# Antibody mutations at the surface of a putative DNA-binding protein

The target is a putative DNA-binding protein, possibly represented here by a single domain, and the binder is an antibody Fv.

Target sequence: MKHPLDNKTVDWCEEEFKSHIAIFERFAKVIQVVRTTPVATTREVQKKALPDLSRRSVQRYIKELIDAGYLKRHEKKDPMGTRLYPTEKVNELLGGAA

Starting Fv: VH: EVKLLESGPGLVQPSQTLSLTCTVSGFSLTDYGVSWVRQPPGKGLEWIAAIGYDGDKEYNSALKSRLSINRDTSKSQVFLKMNSLQTEDTAIYFCTREKGMYGFEYWGPGTMVTVSS VL: DIQMTQSPPSLSASLGDKVTITCQASQDISIELAWYQQKPGKAPRQLIRYVTILSLGTPSRFSGSGSGRDFSFSISNVASEDIASYYCLQDQEPFTFGAGTKLEIK

Predicted starting complex, target first:
Amino acid sequence: MKHPLDNKTVDWCEEEFKSHIAIFERFAKVIQVVRTTPVATTREVQKKALPDLSRRSVQRYIKELIDAGYLKRHEKKDPMGTRLYPTEKVNELLGGAA
Amino acid sequence: EVKLLESGPGLVQPSQTLSLTCTVSGFSLTDYGVSWVRQPPGKGLEWIAAIGYDGDKEYNSALKSRLSINRDTSKSQVFLKMNSLQTEDTAIYFCTREKGMYGFEYWGPGTMVTVSS
Amino acid sequence: DIQMTQSPPSLSASLGDKVTITCQASQDISIELAWYQQKPGKAPRQLIRYVTILSLGTPSRFSGSGSGRDFSFSISNVASEDIASYYCLQDQEPFTFGAGTKLEIK
Repeated sequence: MKHPLDNKTVDWCEEEFKSHIAIFERFAKVIQVVRTTPVATTREVQKKALPDLSRRSVQRYIKELIDAGYLKRHEKKDPMGTRLYPTEKVNELLGGAA
Repeated sequence: EVKLLESGPGLVQPSQTLSLTCTVSGFSLTDYGVSWVRQPPGKGLEWIAAIGYDGDKEYNSALKSRLSINRDTSKSQVFLKMNSLQTEDTAIYFCTREKGMYGFEYWGPGTMVTVSS
Repeated sequence: DIQMTQSPPSLSASLGDKVTITCQASQDISIELAWYQQKPGKAPRQLIRYVTILSLGTPSRFSGSGSGRDFSFSISNVASEDIASYYCLQDQEPFTFGAGTKLEIK
């Protein structure tokens, strides 16, 4: 029988967990802003959800949410960036799951 | 299968313009950004330019005045142009793909560029 | 412009050792830091992203820690296949590699 702390090959250190939580919070903030902002562009998402990140970093989080089916882009370009809106998957997660 | 392949001239002379092409397959340039990273012989990695999935461009500030990055999304190609070459620009040049928040997961094999008289 | 100060520039280790490499950012970059391995003549390979998260296929003996400006990368139980150069990369704005650390096995 192995010692519980010695047997953990998964990094249970608080720093690894903090990284995963920080990433989750960033996704959650983006979804929240897109849900609650009538015209949610990349610039609005950066300003309201992720003000400490560069525009390119924010675009990376947005792209992941689009690929996962939570957000979609408006086909028409906007000077302040592509307009975003939530999909039904957001309702299933946050509104329709009850 | 995601692939990136660099092509370029191999040998160029000082003061000339370098033109490199990254040909990609297995993904669309409208979905993923591409960066160029170089490595002089025996030295470290240096990021030099990127073009995002939306066409936004970024350059290493020390090199910006000599660089131009462009793409042709219909041909799945990214282009790098570097003016006023010097011997210090001798390096292996890689193109690499950025996937969302996973960073540079896919790299080309690199192409050697030698700047010499 | 964000500068990354990586140390040491080289390491020599015995098989089974634990080694640690550090990077310091010139400004707060939160968790926007990754670690790359490059074997001679090959393209770099990402090992760790967001400071601590192992990329697919990265052995569990690799680990990362830190936040803000000060970051560490460790290899426990160093093996012969770990002979490589290692680079940190900040990707907050836009991208900066550390100068690299060459790992040799005695």

The site is largely helical. One stretch runs from Trp12 to Phe27, with acidic, nonpolar and basic side chains. Another, from Arg55 to Glu64, is rich in arginine and is flanked by the Asp52–Ser54 loop and by Arg73 on a strand. Numbering is sequential along each chain, rather than following an antibody scheme.

All structures and outcomes are computed, not measured, with binding judged from the predicted interfaces. Each design is built on and compared with the reference, the best design up to that point.

## 1. Light-chain Y50V

Light-chain Tyr50, in CDR-L2, packs on the target's Ile23 and Tyr61 and hydrogen-bonds to Tyr61, while its backbone bonds to Ser19. With valine, predicted affinity is about the same, and the reference stays. Val50 gives up Tyr61 but keeps Ile23 and Ser19, suggesting that the Tyr61 contacts are dispensable here.

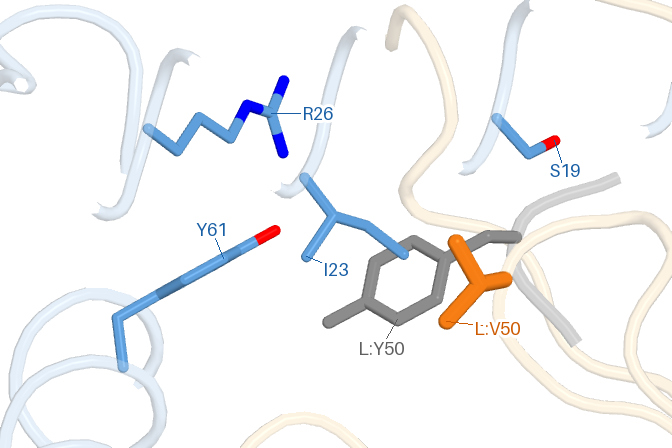
Light-chain Y50V, old side chain in gray and new in orange, with target Ser19, Ile23, Arg26 and Tyr61 in blue. In every panel, a dashed line is a polar contact in that particular model; the discussion ignores those that don't recur across predictions.

## 2. Light-chain D91F

In CDR-L3, Asp91 hydrogen-bonds through its backbone to the target's Ser57 and Arg60. Phenylalanine gives higher predicted affinity and enters the reference. Both bonds survive, and Phe91 also packs on Arg60. An aromatic face can lie against an arginine side chain, which plausibly explains the gain.

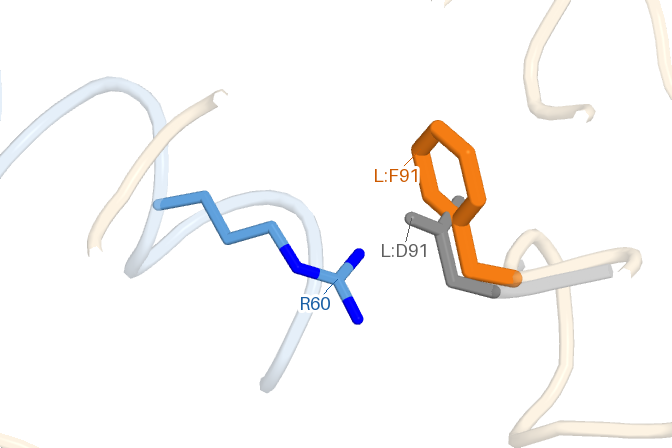
Light-chain D91F with target Arg60.

## 3. Heavy-chain I51W and M101Y, light-chain I53N

Heavy-chain Ile51 only grazes the target's Arg56, whereas Met101, in CDR-H3, packs on Ile23, Phe27, Arg60 and Glu64. Light-chain Ile53 rests on Ser19 and His20. Predicted affinity is lower for the triple mutant, which is set aside. Tyr101 keeps the same partners, Trp51 has no steady contact, and Asn53 merely brushes the helix. Lost packing at light-chain 53 may contribute, but no mutation is isolated.

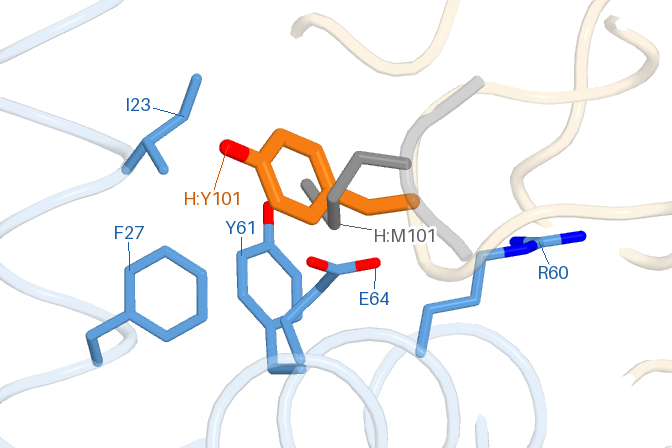
Heavy-chain M101Y with target Ile23, Phe27, Arg60, Tyr61 and Glu64.

## 4. Light-chain Y50Q

Glutamine replaces light-chain Tyr50, which contacts the target's Ser19, Ile23 and Tyr61. Predicted affinity is much lower, and the reference is retained. The complex cannot be modelled with confidence, so new contacts are unknown. Since valine is tolerated, a polar amide may be a poor substitute for nonpolar surface against Ile23.

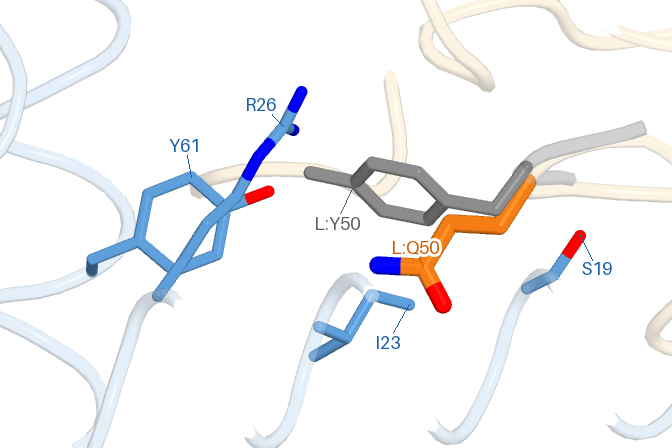
Light-chain Y50Q, laid onto the reference pose, with target Ser19, Ile23, Arg26 and Tyr61.

## 5. Heavy-chain G52Y

Gly52, in CDR-H2, makes only marginal contact with the target's Arg56. With tyrosine, predicted affinity is higher, and this design becomes the reference. Tyr52 packs on Arg56, whose salt bridges shift from heavy-chain Glu58 and Glu98 to heavy-chain Asp54 and Asp56. The ring probably fills empty space beside the arginine and helps seat it near the aspartates.

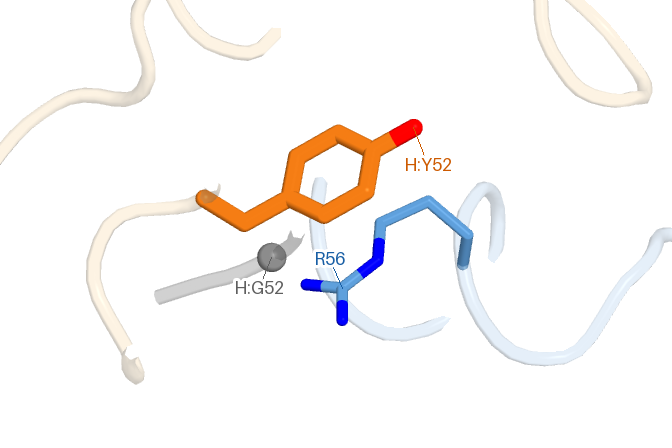
Heavy-chain G52Y with target Arg56.

## 6. Heavy-chain Y52R and D56E, light-chain F95M

Heavy-chain Tyr52 packs on the target's Arg56, heavy-chain Asp56 forms a salt bridge with it, and light-chain Phe95 skims Arg60. Together the mutations give lower predicted affinity and are dropped. Arg52 and Glu56 both hydrogen-bond to Gln59, Glu56 pairs with Arg55, and Met95 remains peripheral. Arg52 also brings positive charge close to Arg56, which loses its bridge to heavy-chain Asp54. Repulsion is a plausible cause, though it is not tested alone.

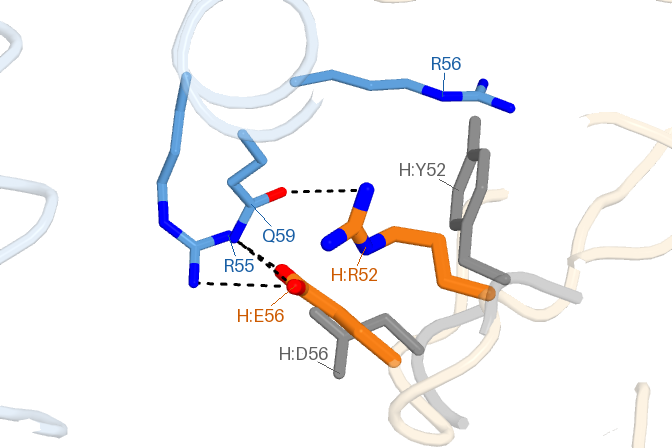
Heavy-chain Y52R and D56E with target Arg55, Arg56 and Gln59.

## 7. Light-chain S30H

Ser30, in CDR-L1, hydrogen-bonds to the target's Arg26. Histidine leaves predicted affinity essentially unchanged and is not adopted. His30 instead packs on the target's Asp52 and Leu53 and bonds to the Asp52 backbone, apparently trading one contact for others of similar value.

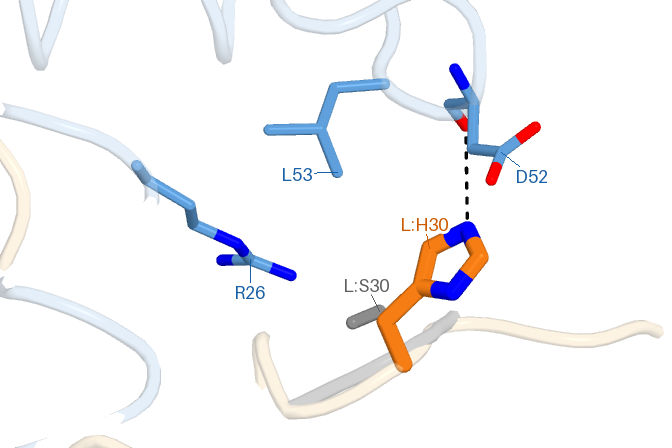
Light-chain S30H with target Arg26, Asp52 and Leu53.

## 8. Heavy-chain G100A, light-chain T52A and L54R

Heavy-chain Gly100 lightly touches the target's Arg60. Light-chain Thr52 packs on Glu15 and Glu16 and hydrogen-bonds to Ser19, while Leu54 has no steady partner. Predicted affinity is higher, and all three mutations are carried forward. Ala100 remains marginal, and Ala52 keeps only Glu15. Arg54 packs on Trp12 and makes both a salt bridge and, through its backbone, a hydrogen bond with Glu16. A long cation suits this acidic, aromatic patch, although the gain can be assigned only to the trio.

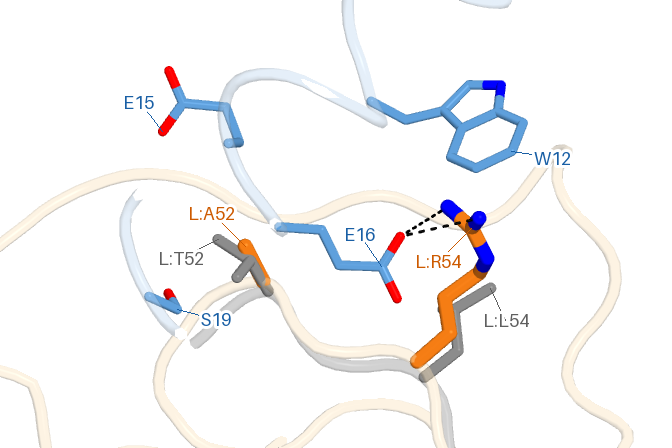
Light-chain T52A and L54R with target Trp12, Glu15, Glu16 and Ser19.

## 9. Heavy-chain Y53Q

Tyr53, in CDR-H2, now packs on the target's Lys63 and Arg73 and hydrogen-bonds to Arg73. Predicted affinity is similar with glutamine, so the reference stands. Gln53 hardly reaches Lys63, but heavy-chain Tyr32 gains packing on that lysine and heavy-chain Glu98 on Arg60, which may compensate.

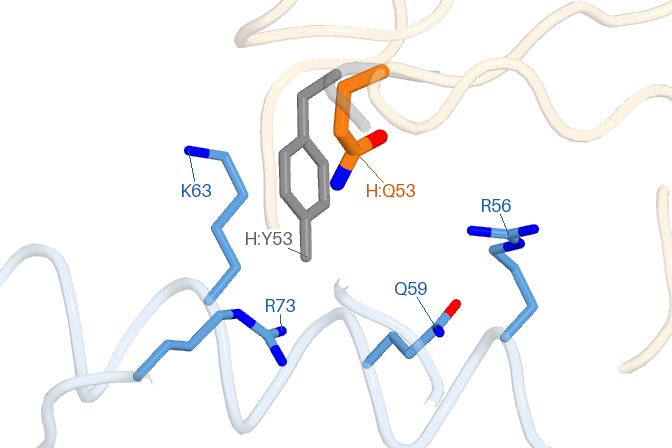
Heavy-chain Y53Q with target Arg56, Gln59, Lys63 and Arg73.

## 10. Light-chain I31P, Y50G and A52S

Light-chain Ile31 packs on the target's Arg26, Tyr50 on Ile23 and Ala52 on Glu15. This combination has much lower predicted affinity and is discarded. Pro31 touches Ile23 and Arg26, and Ser52 hydrogen-bonds to Ser19 and the Glu15 backbone, but Gly50 retains only its backbone bond to Ser19. Losing the side chain against Ile23 is a likely cost, and proline may also distort CDR-L1; the effects cannot be separated.

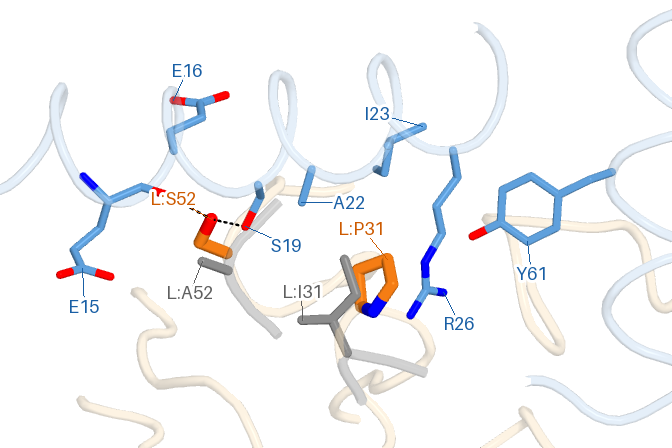
Light-chain A52S and I31P with target Glu15, Glu16, Ser19, Ala22, Ile23, Arg26 and Tyr61.

## 11. Light-chain E32Y

Glu32, in CDR-L1, forms a salt bridge with the target's Arg26 and a hydrogen bond with Tyr61. With tyrosine, predicted affinity is far lower, and glutamate stays. Tyr32 packs on Leu53 and Tyr61 and preserves the hydrogen bond, but the salt bridge disappears, as do bonds from light-chain Gln92 to Ser54. Added packing seems unable to replace the charge pair.

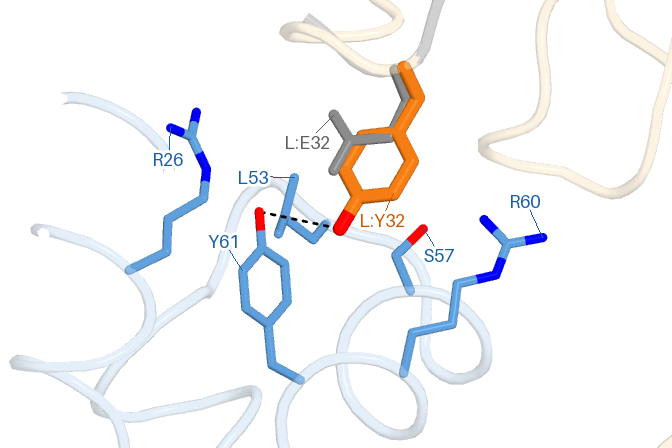
Light-chain E32Y with target Arg26, Leu53, Ser57, Arg60 and Tyr61.

## 12. Heavy-chain M101L, light-chain S30H and Q92H

Heavy-chain Met101 lies against the target's Phe27, Arg60, Tyr61 and Glu64. Light-chain Ser30 bonds to Arg26, and Gln92 packs on Leu53 amid hydrogen bonds to Asp52, Ser54 and Ser57. Predicted affinity is about equal to that of the reference, which is kept. Leu101 preserves all four contacts, as befits a similar nonpolar residue. His92 retains only Leu53 and a backbone bond to Ser54, a loss perhaps offset by His30 reaching the same target loop.

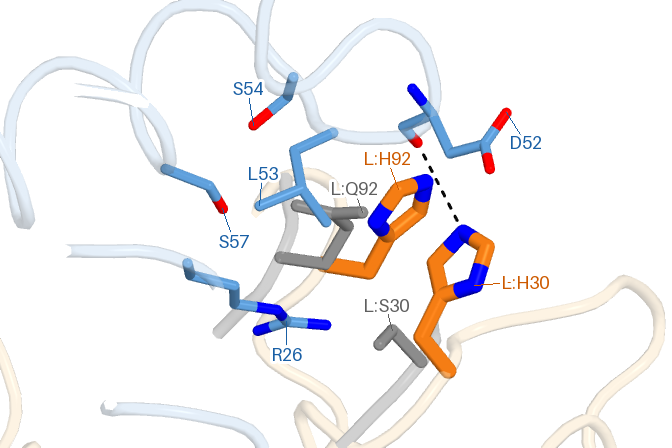
Light-chain Q92H and S30H with target Arg26, Asp52, Leu53, Ser54 and Ser57.

## 13. Heavy-chain Y102N, light-chain Y50W and E93N

Heavy-chain Tyr102 has no stable target contact, light-chain Tyr50 meets the target's Ser19 and Ile23, and light-chain Glu93 packs on Ser54. The mutations make no clear difference to predicted affinity, and none is kept. Asn102 stays out of contact, Asn93 still touches Ser54, and Trp50 keeps both partners while bonding to Tyr61. This again fits a preference for nonpolar surface beside Ile23.

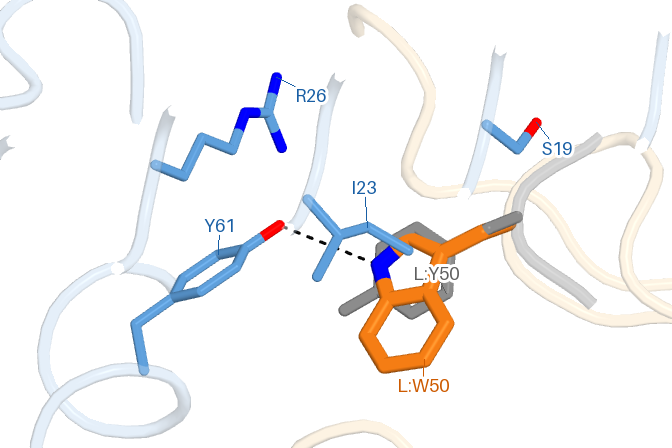
Light-chain Y50W with target Ser19, Ile23, Arg26 and Tyr61.

## 14. Heavy-chain Y32D

Tyr32, in CDR-H1, makes no consistent contact with the target. Predicted affinity is higher with aspartate, giving a new reference. Asp32 has no steady partner either, so its contacts do not explain the result. Heavy-chain Ala100 gains packing on Lys63 and Met101 on Ile23, suggesting an adjustment of CDR-H3; longer-range attraction to the basic helix is also possible.

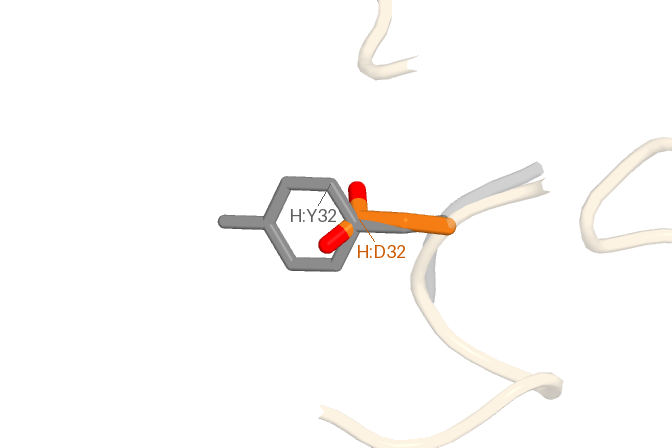
Heavy-chain Y32D, with no target residue close enough to be drawn.

## 15. Light-chain E32W

Tryptophan replaces light-chain Glu32, the partner of the target's Arg26 and Tyr61. Predicted affinity is much lower, and the mutation is rejected. Trp32 packs on Tyr61 but makes neither polar interaction, and light-chain Phe91 loses its packing on Arg60. Both aromatic replacements thus remove the salt bridge, although their bulk may also disturb CDR-L3.

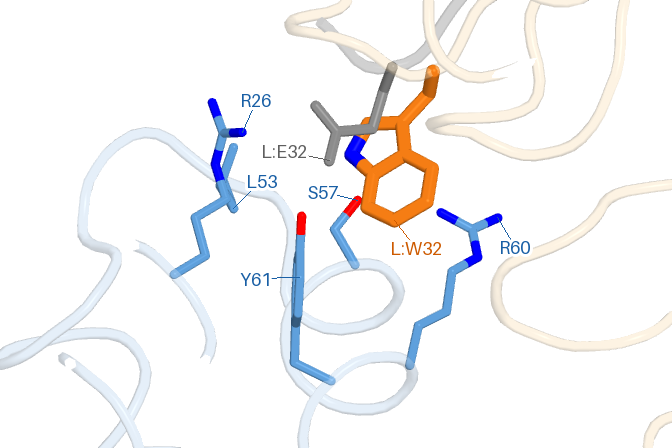
Light-chain E32W with target Arg26, Leu53, Ser57, Arg60 and Tyr61.

## The final design and what the target favors

Design 14 is the best overall, with a confidently modelled interface and much higher predicted affinity than the starting Fv. It carries heavy-chain Y32D, G52Y and G100A and light-chain T52A, L54R and D91F.

Final Fv: VH: EVKLLESGPGLVQPSQTLSLTCTVSGFSLTDDGVSWVRQPPGKGLEWIAAIYYDGDKEYNSALKSRLSINRDTSKSQVFLKMNSLQTEDTAIYFCTREKAMYGFEYWGPGTMVTVSS VL: DIQMTQSPPSLSASLGDKVTITCQASQDISIELAWYQQKPGKAPRQLIRYVAIRSLGTPSRFSGSGSGRDFSFSISNVASEDIASYYCLQFQEPFTFGAGTKLEIK

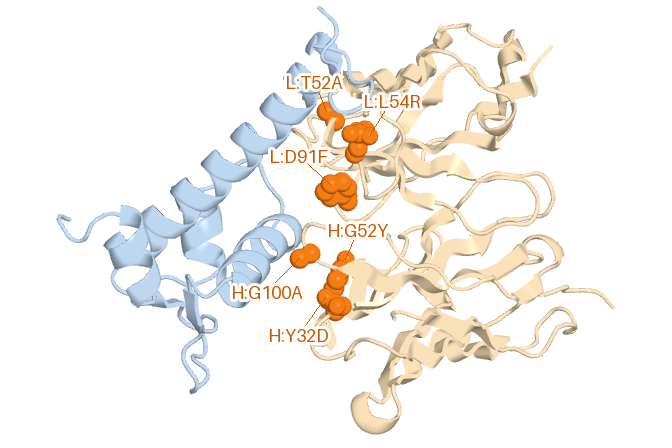
The final complex, target in pale blue and binder in pale orange, with side chains that differ from the start as orange spheres.

The predictions favor meeting the target's arginines with both rings and carboxylates. Aromatic residues at heavy-chain 52 and light-chain 91 pack on Arg56 and Arg60, respectively. Heavy-chain Asp54, Asp56 and Glu98 supply salt bridges to the same helix, and light-chain Glu32 pairs with Arg26. Aspartate at heavy-chain 32 is favored without a direct contact.

Around Ile23 and Phe27, the models favor nonpolar surface: tyrosine, valine or probably tryptophan at light-chain 50, and methionine or probably leucine at heavy-chain 101. Light-chain Arg54 suits Trp12 and Glu16, though its support comes from a combined change. Light-chain 30 and heavy-chain 53 appear more permissive.

The clearest changes to avoid are large aromatics in place of light-chain Glu32 and glutamine at light-chain 50. On less direct evidence, the predictions also disfavor glycine at light-chain 50 and a positive charge beside the target's Arg56.